How does a small protein grip a surface that is oily in one place and charged in the next? That was the problem posed by this site on the target, a co-chaperone DjlA N-terminal domain-containing protein from Gammaproteobacteria. Its N-terminal helix presented aromatic and aliphatic side chains, while a neighbouring helix and loop offered charges and backbone groups that would need partners if they gave up their water.

The target sequence was: MSFFDKVNGAINCGRDELSRQVGRFKNKKFMQGTVAVCARIAVSSDGVSSEEKQKMMGFLRSSEELKVFDTNEVIEFFNKLVSSFDFDVEIGKGETMKYILALKDQPEAAQLALRVGIAVAKSDGNFDQDEKLASREIAIALGFDPAEFGL

The starting design, a helical minibinder of 68 residues, was: SLSPAEEASLMRIGLQLYEDLGPSATDLLRRAQNHGDEEAIRELERAAQRMPPEDRDLLLRFLAEARQ

Here is the predicted structure of the unmutated complex.
């Protein structure tokens, strides 16, 4: 087995462990908080474009980390949050952060939701500076050190 | 065959790559290995800098081979 084959196996072990941890928190509050992390990362100063929306929905549908949840519920909730940015970006950010911060009284769940949301956002190999800054803001709002998440 | 230390290093490398690069880490590694993709190699080299010296040096050595 080559060097790269063994490293790929270890990458898969990391994904499988994260997915197993998500299974421990299989509930609507955790699902909504995690999807809200994805929506908050996807927003720019102009909201979420149709292209960004379709891309993130594809990631959410195909995410091994979120397979424990009903895909239709995940996508419906993501669409609801993204639509809130269409009216007013700052109101939409506040609504999105409400679901994220609902996890704050369960630090283990909040940490996991942030880790999963970041992993989903990285699904195509792109994680630009704006996405990194949004993730740092979320970590700080939850009371975490961004360095714990490689931010 | 690999020593136990080398196997432990490869495990740490893969876990760190998943943490840093997410689900795409496998694709980047494949592009580097199979095509010498310079962009993929640079992303992996950047991730290597966040690793302990033993792990970083091992990954960088294999990436240098992939460029050839």
């Amino acid at each position: 087995m080559s060097f790269f084959d063994k490293v790929n196996g270890a990458i898969n072990c990391g994904r499988d462990e994260l997915s197993r941890q998500v299974g421990r928190f299989k509930n609507k509050k955790f699902m909504q908080g995690t999807v809200a992390v994805c929506a908050r990362i996807a927003v720019s100063s102009d909201g979420v474009s149709s292209e960004e929306k379709q891309k993130m929905m594809g990631f959410l549908r195909s995410s091994e980390e979120l397979k424990v949840f009903d895909t239709n519920e995940v996508i419906e909730f993501f669409n609801k949050l993204v639509s809130s940015f269409d009216f007013d970006v700052e109101i939409g950010k506040g609504e999105t952060m409400k679901y994220i911060l609902a996890l704050k009284d369960q630090p283990e769940a909040a940490q996991l939701a942030l880790r999963v949301g970041i992993a989903v956002a990285k699904s195509d190999g792109n994680f630009d500076q704006d996405e990194k800054l949004a993730s740092r803001e979320i970590a700080i709002a939850l009371g975490f050190d961004p360095a714990e998440f490689g931010l | 065959s690999l020593s136990p230390a080398e196997e432990a290093s490869l495990m740490r490398i893969g876990l760190q790559l998943y943490e840093d690069l997410g689900p795409s880490a496998t694709d980047l590694l494949r592009r580097a290995q199979n095509h010498g993709d310079e962009e993929a190699i640079r992303e992996l080299e950047r991730a290597a800098q966040r690793m302990p010296p033993e792990d970083r040096d091992l990954l960088l050595r294999f990436l240098a081979e992939a460029r050839q």

None of these binders was made or tested; all structures and binding effects were computed. Each mutant was built on the best design so far, the baseline, and its mutations were carried forward only if predicted binding improved.

We began with F62K, in the binder's fourth helix, where phenylalanine rested against the target's F3. When binding was assessed, the mutant was predicted to bind about as strongly as the baseline, so F62 stayed. Lysine still reached F3, and the binder's L29, Q33 and L58 picked up contacts with the target's N8, S2 and F3, respectively. The hydrocarbon stem of lysine may have stood in for part of the ring.

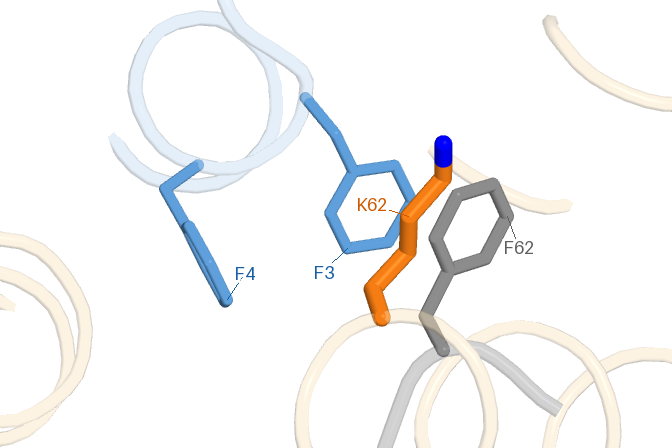
F62K is shown near the target's F3 and F4, with the old side chain gray, the new one orange and target residues blue. Here and below, any dashes link polar atoms that lie close in one sampled model; the description keeps to bonds found in a majority of the models.

S24K changed a serine at the start of the second helix that lay against the target's D124. The predicted verdict was greatly reduced binding, and the binder could no longer be placed reliably. Lysine beside aspartate might have looked attractive, but a salt bridge needs room and suitable geometry. Perhaps the long side chain crowded the loop or came too near the target's K122.

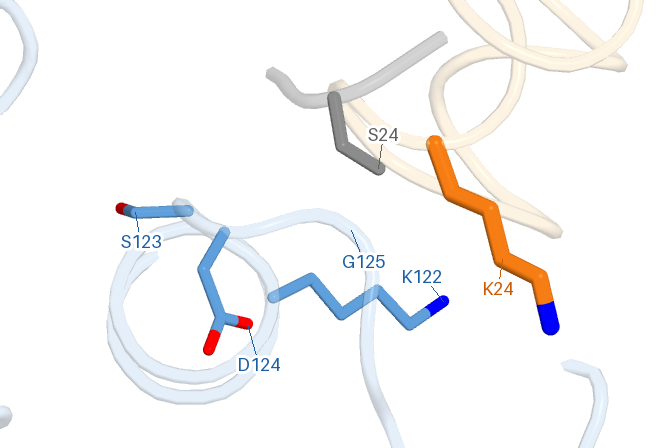
S24K appears beside the target's K122, S123, D124 and G125.

In the first helix, E19W replaced a glutamate that formed a salt bridge with the target's R115 and a backbone hydrogen bond with its K122. After this mutation, the binder was expected to hold on more loosely than the baseline. No trustworthy arrangement of the complex emerged. Tryptophan cannot supply a negative charge, so losing the pairing with R115 was a plausible cause.

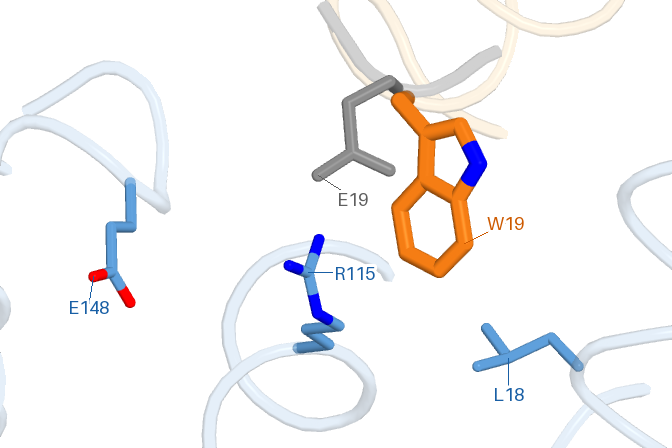
E19W is drawn with the target's L18, R115 and E148.

R50T took us to the third helix, where arginine only grazed the target's G150. In the prediction, the binder ended up binding worse, with its position on the target uncertain. So faint a contact did not explain the loss, although a beta-branched threonine might have made the helix less stable.

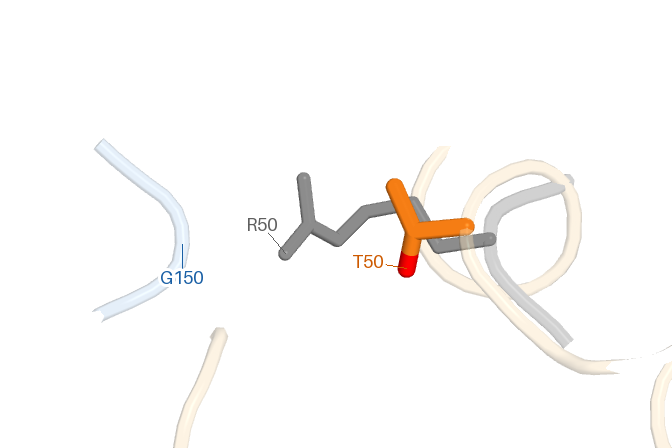
R50T is shown with the target's G150.

L2F altered the binder's N-terminal loop, where leucine leaned on the target's K6. This mutant was predicted to bind more strongly than the baseline and took its place. Phenylalanine kept the K6 contact and also reached the target's S2 and F3, while the binder's E7 settled against K6. The broader aromatic side chain probably covered more of the target's N-terminal surface.

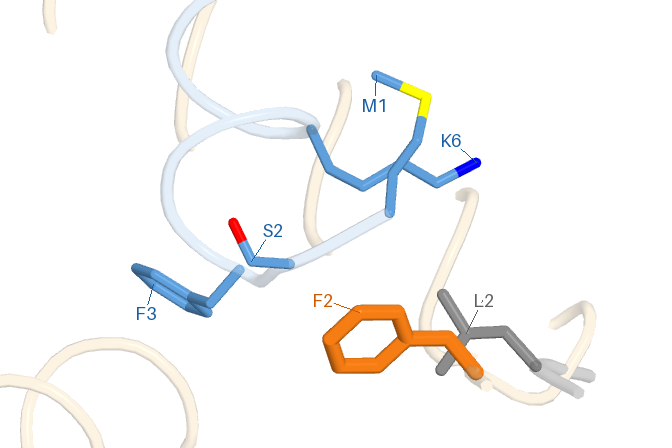
L2F is seen among the target's M1, S2, F3 and K6.

The next mutant combined S24A with E43R. In this baseline, S24 only skimmed the target from K122 through G125, and E43, in the third helix, had no lasting contact. The computed verdict was improved binding, and both mutations were kept. A24 nestled against the target's D124, while R43 lay against G125 and hydrogen-bonded to its backbone. A compact methyl group and a far-reaching hydrogen-bond donor could each have suited this loop, but their contributions could not be separated.

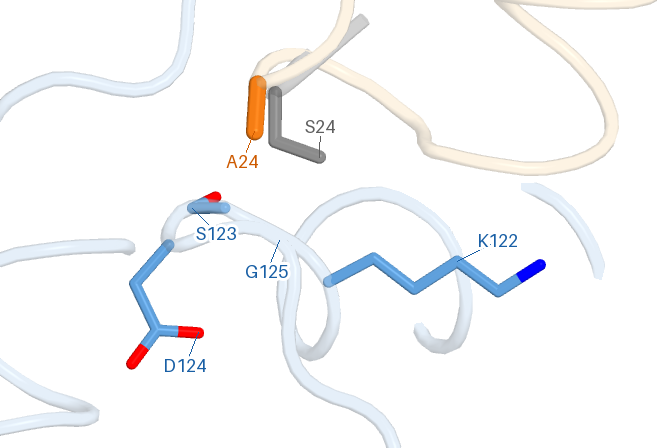
S24A is pictured with the target's K122, S123, D124 and G125.

F62A removed the fourth-helix ring that touched the target's F3. Afterwards, the modelled binder held on about as tightly as the baseline, which was retained. Alanine contacted the target's F3 and F4; the binder's I13 and L58 also met F3, and its L29 met N8. Meanwhile, the binder's T26 lost a hydrogen bond to N8, and its R30 left F4. Neighbours apparently could make up for the missing ring.

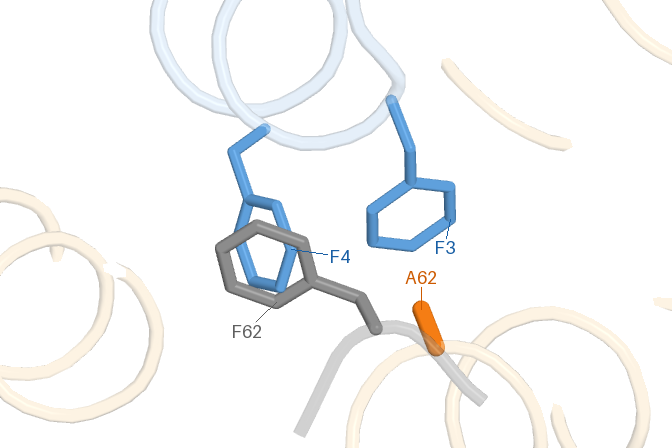
F62A is displayed alongside the target's F3 and F4.

A25G and F62K were then tried together. A25, in the second helix, sat against the target's I11, and F62 against its F3. With this pair, predicted binding ended up far worse. Glycine scarcely reached I11, though lysine still met F3. Elsewhere, the binder's L10, L15 and P23 lost the target's V7, C13 and S123, respectively, while its I13, T26 and L29 gained F3, I11 and N8. Because F62K alone had been neutral on an earlier baseline, suspicion fell on glycine, which removes a packing methyl group and tends to loosen helices.

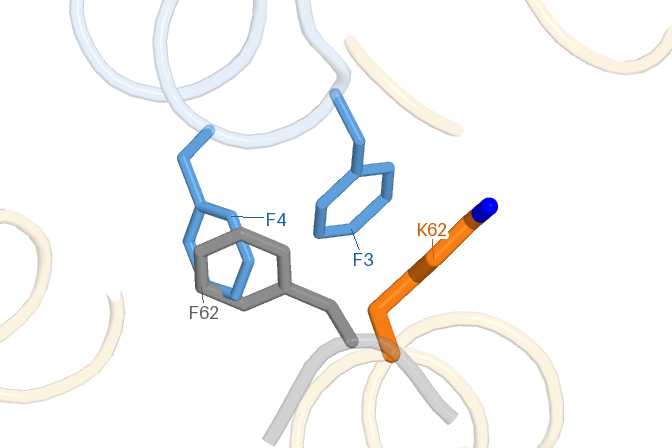
F62K, from the double mutant, is drawn with the target's F3 and F4.

D20T changed an aspartate near the end of the first helix that made a backbone hydrogen bond with the target's K122. On assessment, the mutant was predicted to bind less strongly than the baseline. Threonine preserved that bond, so the contacts offered no explanation. Lost attraction to nearby positive charges, or a poorer fit to the helix, remained possible.

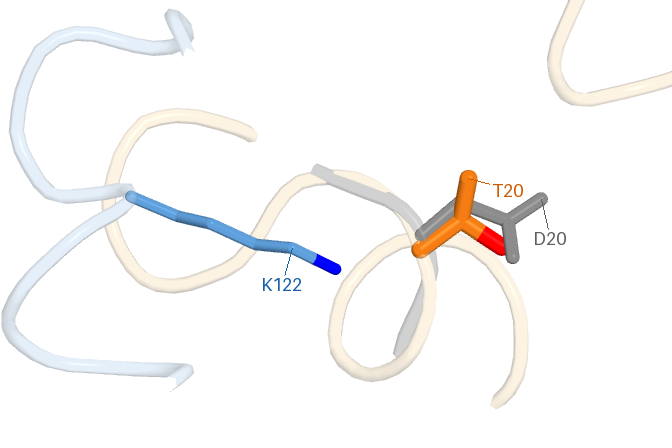
D20T is shown next to the target's K122.

Another mutant paired Y18S with P23F. The first-helix tyrosine lay across the target's I11, G14, R15 and L18 and hydrogen-bonded to its E65; the proline, in the following loop, touched the target's A119, K122 and S123. The verdict was a large predicted loss of binding, with no dependable placement of the binder. Serine could hardly have spanned the tyrosine's surface, and phenylalanine may have crowded the turn. Either or both could have been responsible.

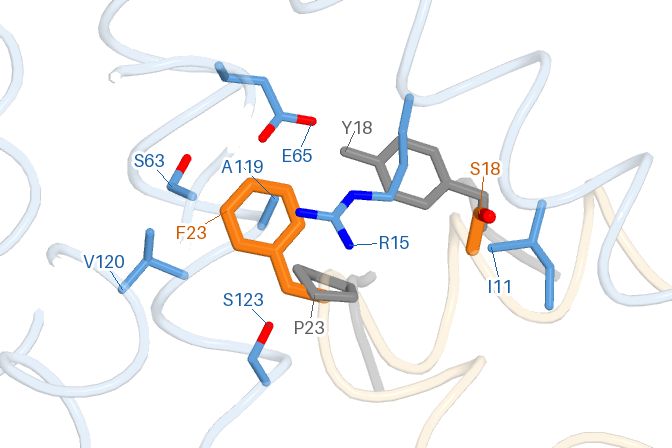
P23F and Y18S appear with the target's I11, R15, S63, E65, A119, V120 and S123.

H35D replaced a second-helix histidine that had no persistent partner on the target. After the change, the binder was expected to grip about as tightly as before, and the baseline stood. Aspartate found no regular partner either, suggesting that this position lay outside the working interface.

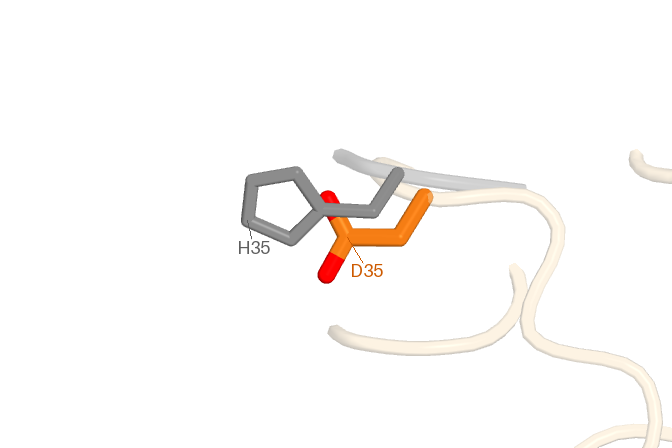
H35D is shown with no target residue near enough to be drawn.

L29V shortened a second-helix leucine that contacted the target's F4 and V7. This binder ended up binding better in the prediction and became the baseline. Valine touched F4 and N8. Around it, the binder's M11, T26 and L58 gained the target's C13, I11 and F3, respectively, while its F2, L10 and L15 gave up S2, V7 and C13. The smaller side chain may have let the helices settle together more comfortably.

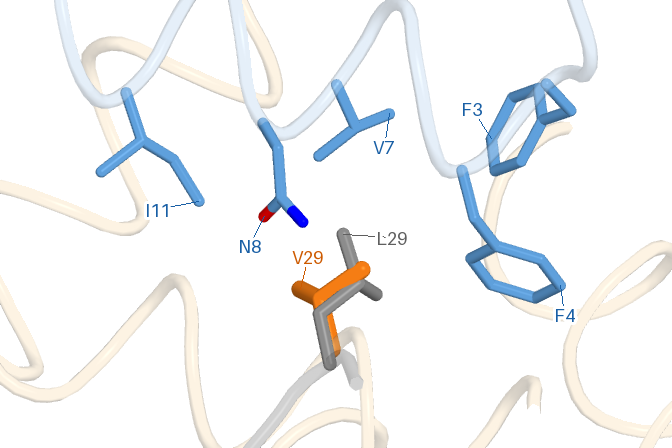
L29V is pictured among the target's F3, F4, V7, N8 and I11.

Y18D came together with P23Y. The binder's Y18 still covered the target's I11, G14, R15 and L18 and bonded to E65, while its P23 met A119, K122 and S123. The mutant was computed to bind far less strongly than the baseline, and its bound geometry was unresolved. Aspartate would have removed the ring and brought negative charge toward E65, while tyrosine might have overfilled the proline's place. Again, the effects were entangled.

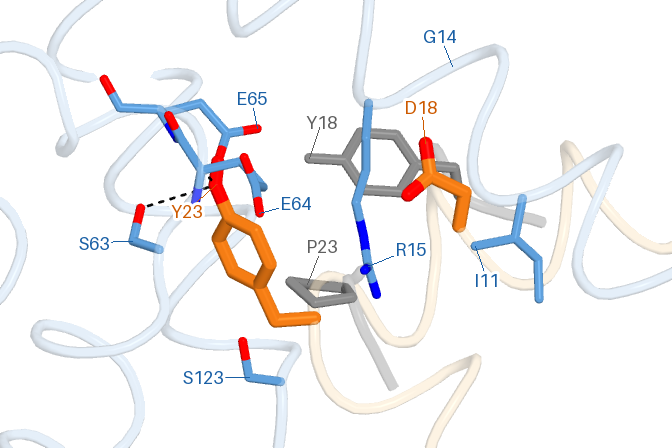
Y18D and P23Y are drawn with the target's I11, G14, R15, S63, E64, E65 and S123.

P23M changed only the loop proline, tucked against the target's A119, K122 and S123. The modelled verdict was sharply reduced binding. Methionine contacted the target's I11 and R15 instead. The binder also lost the hydrogen bond from Y18 to E65, the salt bridge from E19 to R115 and the packing of R43 against G125. Proline's compact, rigid ring probably kept this region in register, which would also fit the results for both double mutants that replaced it.

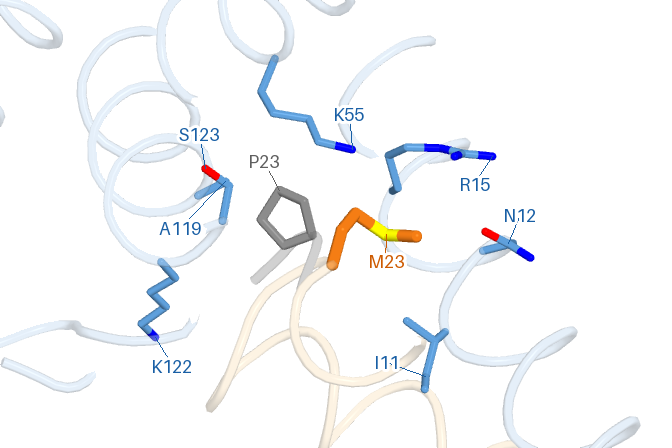
P23M is seen with the target's I11, N12, R15, K55, A119, K122 and S123.

Q33S trimmed a second-helix glutamine that hydrogen-bonded to the target's S2 and rested on its F4. The predicted hold afterwards was about as tight as the baseline's, so glutamine stayed. Serine kept the F4 contact without the hydrogen bond. That bond may have been worth little, as is common where water competes for the same groups.

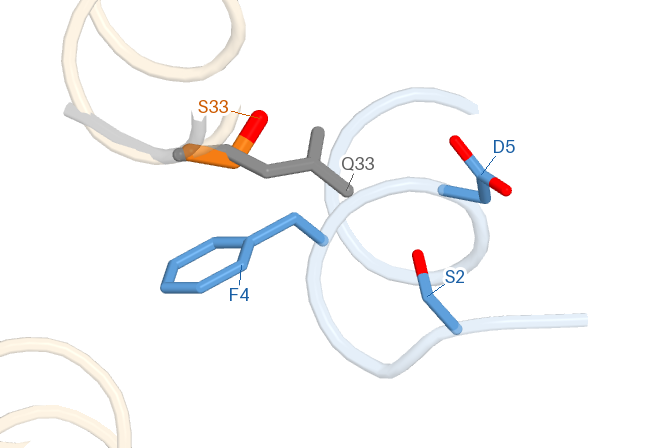
Q33S appears near the target's S2, F4 and D5.

L10E was combined with V29Y. L10, in the first helix, lay against the target's F3 and K6, and V29 against its F4 and N8. Here the binder ended up with far worse predicted binding and no credible docked structure. Glutamate may have buried a charge beside F3, and tyrosine may have been too large where valine had outperformed leucine. Neither mutation was examined alone.

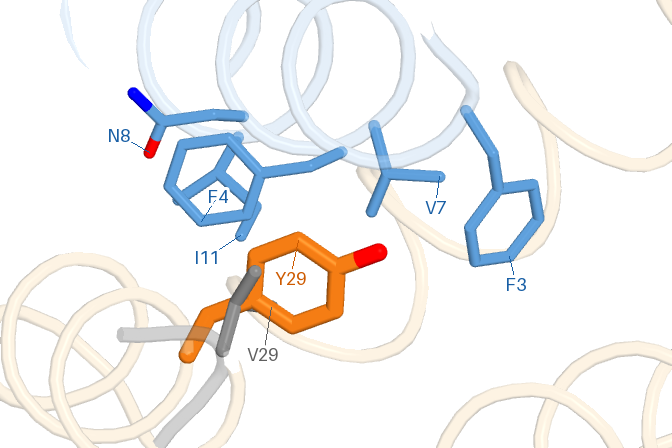
V29Y is displayed with the target's F3, F4, V7, N8 and I11.

L21R and G22N altered the end of the first helix and the adjoining loop. Leucine had brushed the target's K122 and G125, and glycine had just reached K122. This mutant was predicted to bind much less strongly than the baseline, and its contacts could not be assigned reliably. Arginine might have been repelled by K122, or asparagine might have disturbed the turn.

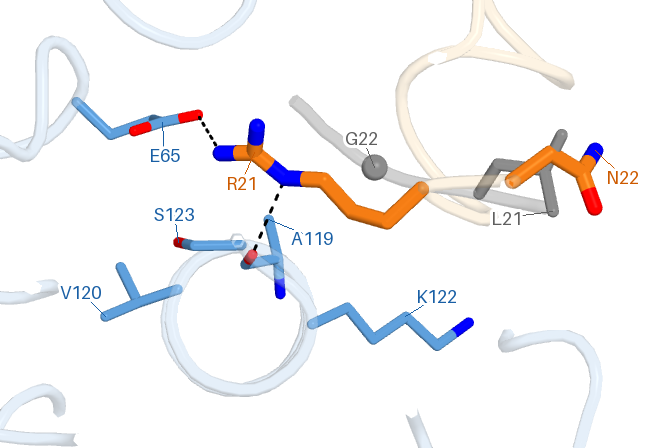
L21R and G22N are shown with the target's E65, A119, V120, K122 and S123.

G22Y changed that loop glycine alone, with its glancing contact to the target's K122. The computed verdict was greatly reduced binding, and no convincing complex emerged. Glycine takes little room and adopts backbone angles that other residues resist. Either property could have mattered here, and in the mutant carrying G22N.

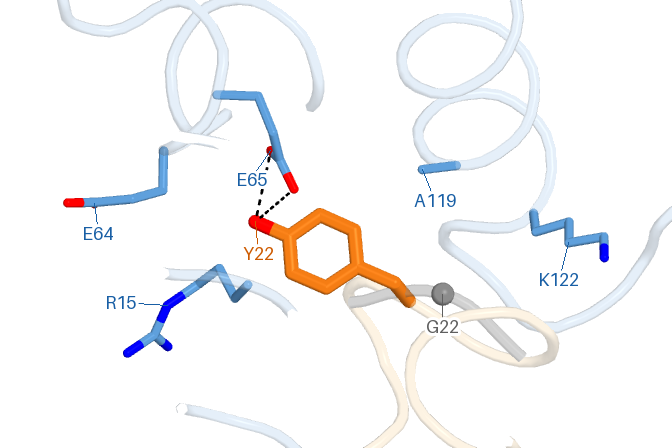
G22Y is pictured with the target's R15, E64, E65, A119 and K122.

F2V replaced the ring in the binder's N-terminal loop that lay against the target's F3 and K6. After this mutation, the binder was predicted to hold on more loosely than the baseline, so F2 remained. Valine touched only K6, and the binder's E7 no longer packed against that lysine. Like leucine before it, valine missed F3, supporting the idea that reaching this ring gave phenylalanine its advantage.

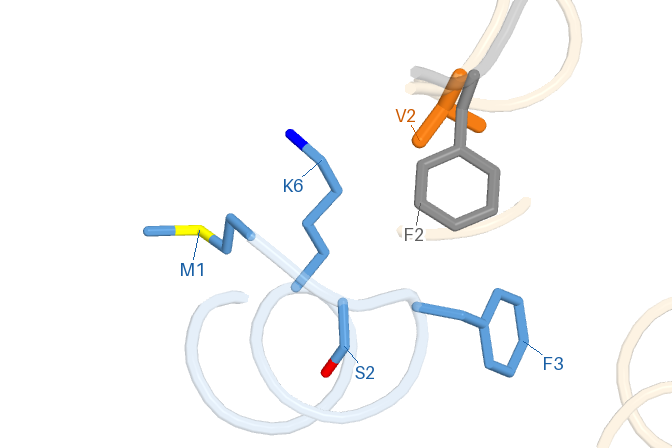
F2V is drawn beside the target's M1, S2, F3 and K6.

The best design overall carried L2F, S24A, L29V and E43R, and was predicted to bind far better than the start, with a confidently modelled interface.

Its sequence was: SFSPAEEASLMRIGLQLYEDLGPAATDLVRRAQNHGDEEAIRRLERAAQRMPPEDRDLLLRFLAEARQ

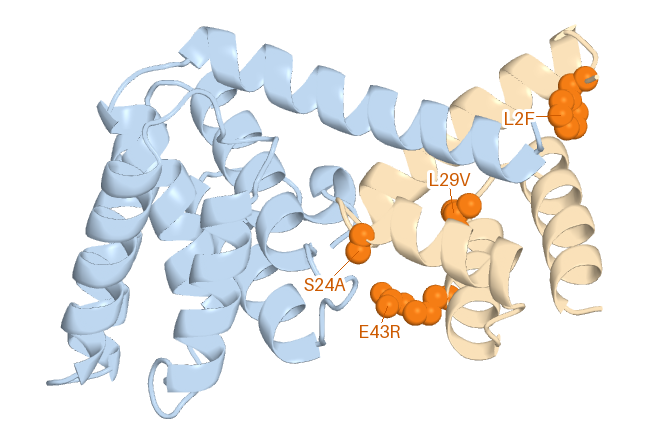
The whole final complex is shown with the target pale blue, the binder pale orange and the side chains that differ from the start as orange spheres.

So what did this target want from a binder? Along its N-terminal helix, the predictions favored nonpolar side chains of well-matched size: an aromatic ring at binder position 2 to reach the target's F3, and a compact valine at 29 against F4 and N8. The binder's L10, A25 and Y18 also appeared worth preserving, with Y18 combining broad packing and a hydrogen bond to the target's E65, although each was changed only in double mutants. M11, I13, L17, T26 and the binder's fourth helix filled out this modelled face.

On the polar side, the predictions favored acidic residues at binder positions 19 and 20, with E19 paired to the target's R115, followed by a turn built from G22 and P23. They also favored, as a pair, a small alanine at 24 against the target's D124 and an arginine at 43 reaching the backbone of its G125. Binder positions 33, 35 and 62 tolerated the single mutations tried, whereas arginine was preferred to threonine at 50 for reasons that remained unclear. Above all, the predictions argued against bulky side chains at 22, 23 and 24 and, less directly, against stripping the ring from 18, placing glycine at 25, or bringing charge to 10 and bulk to 29.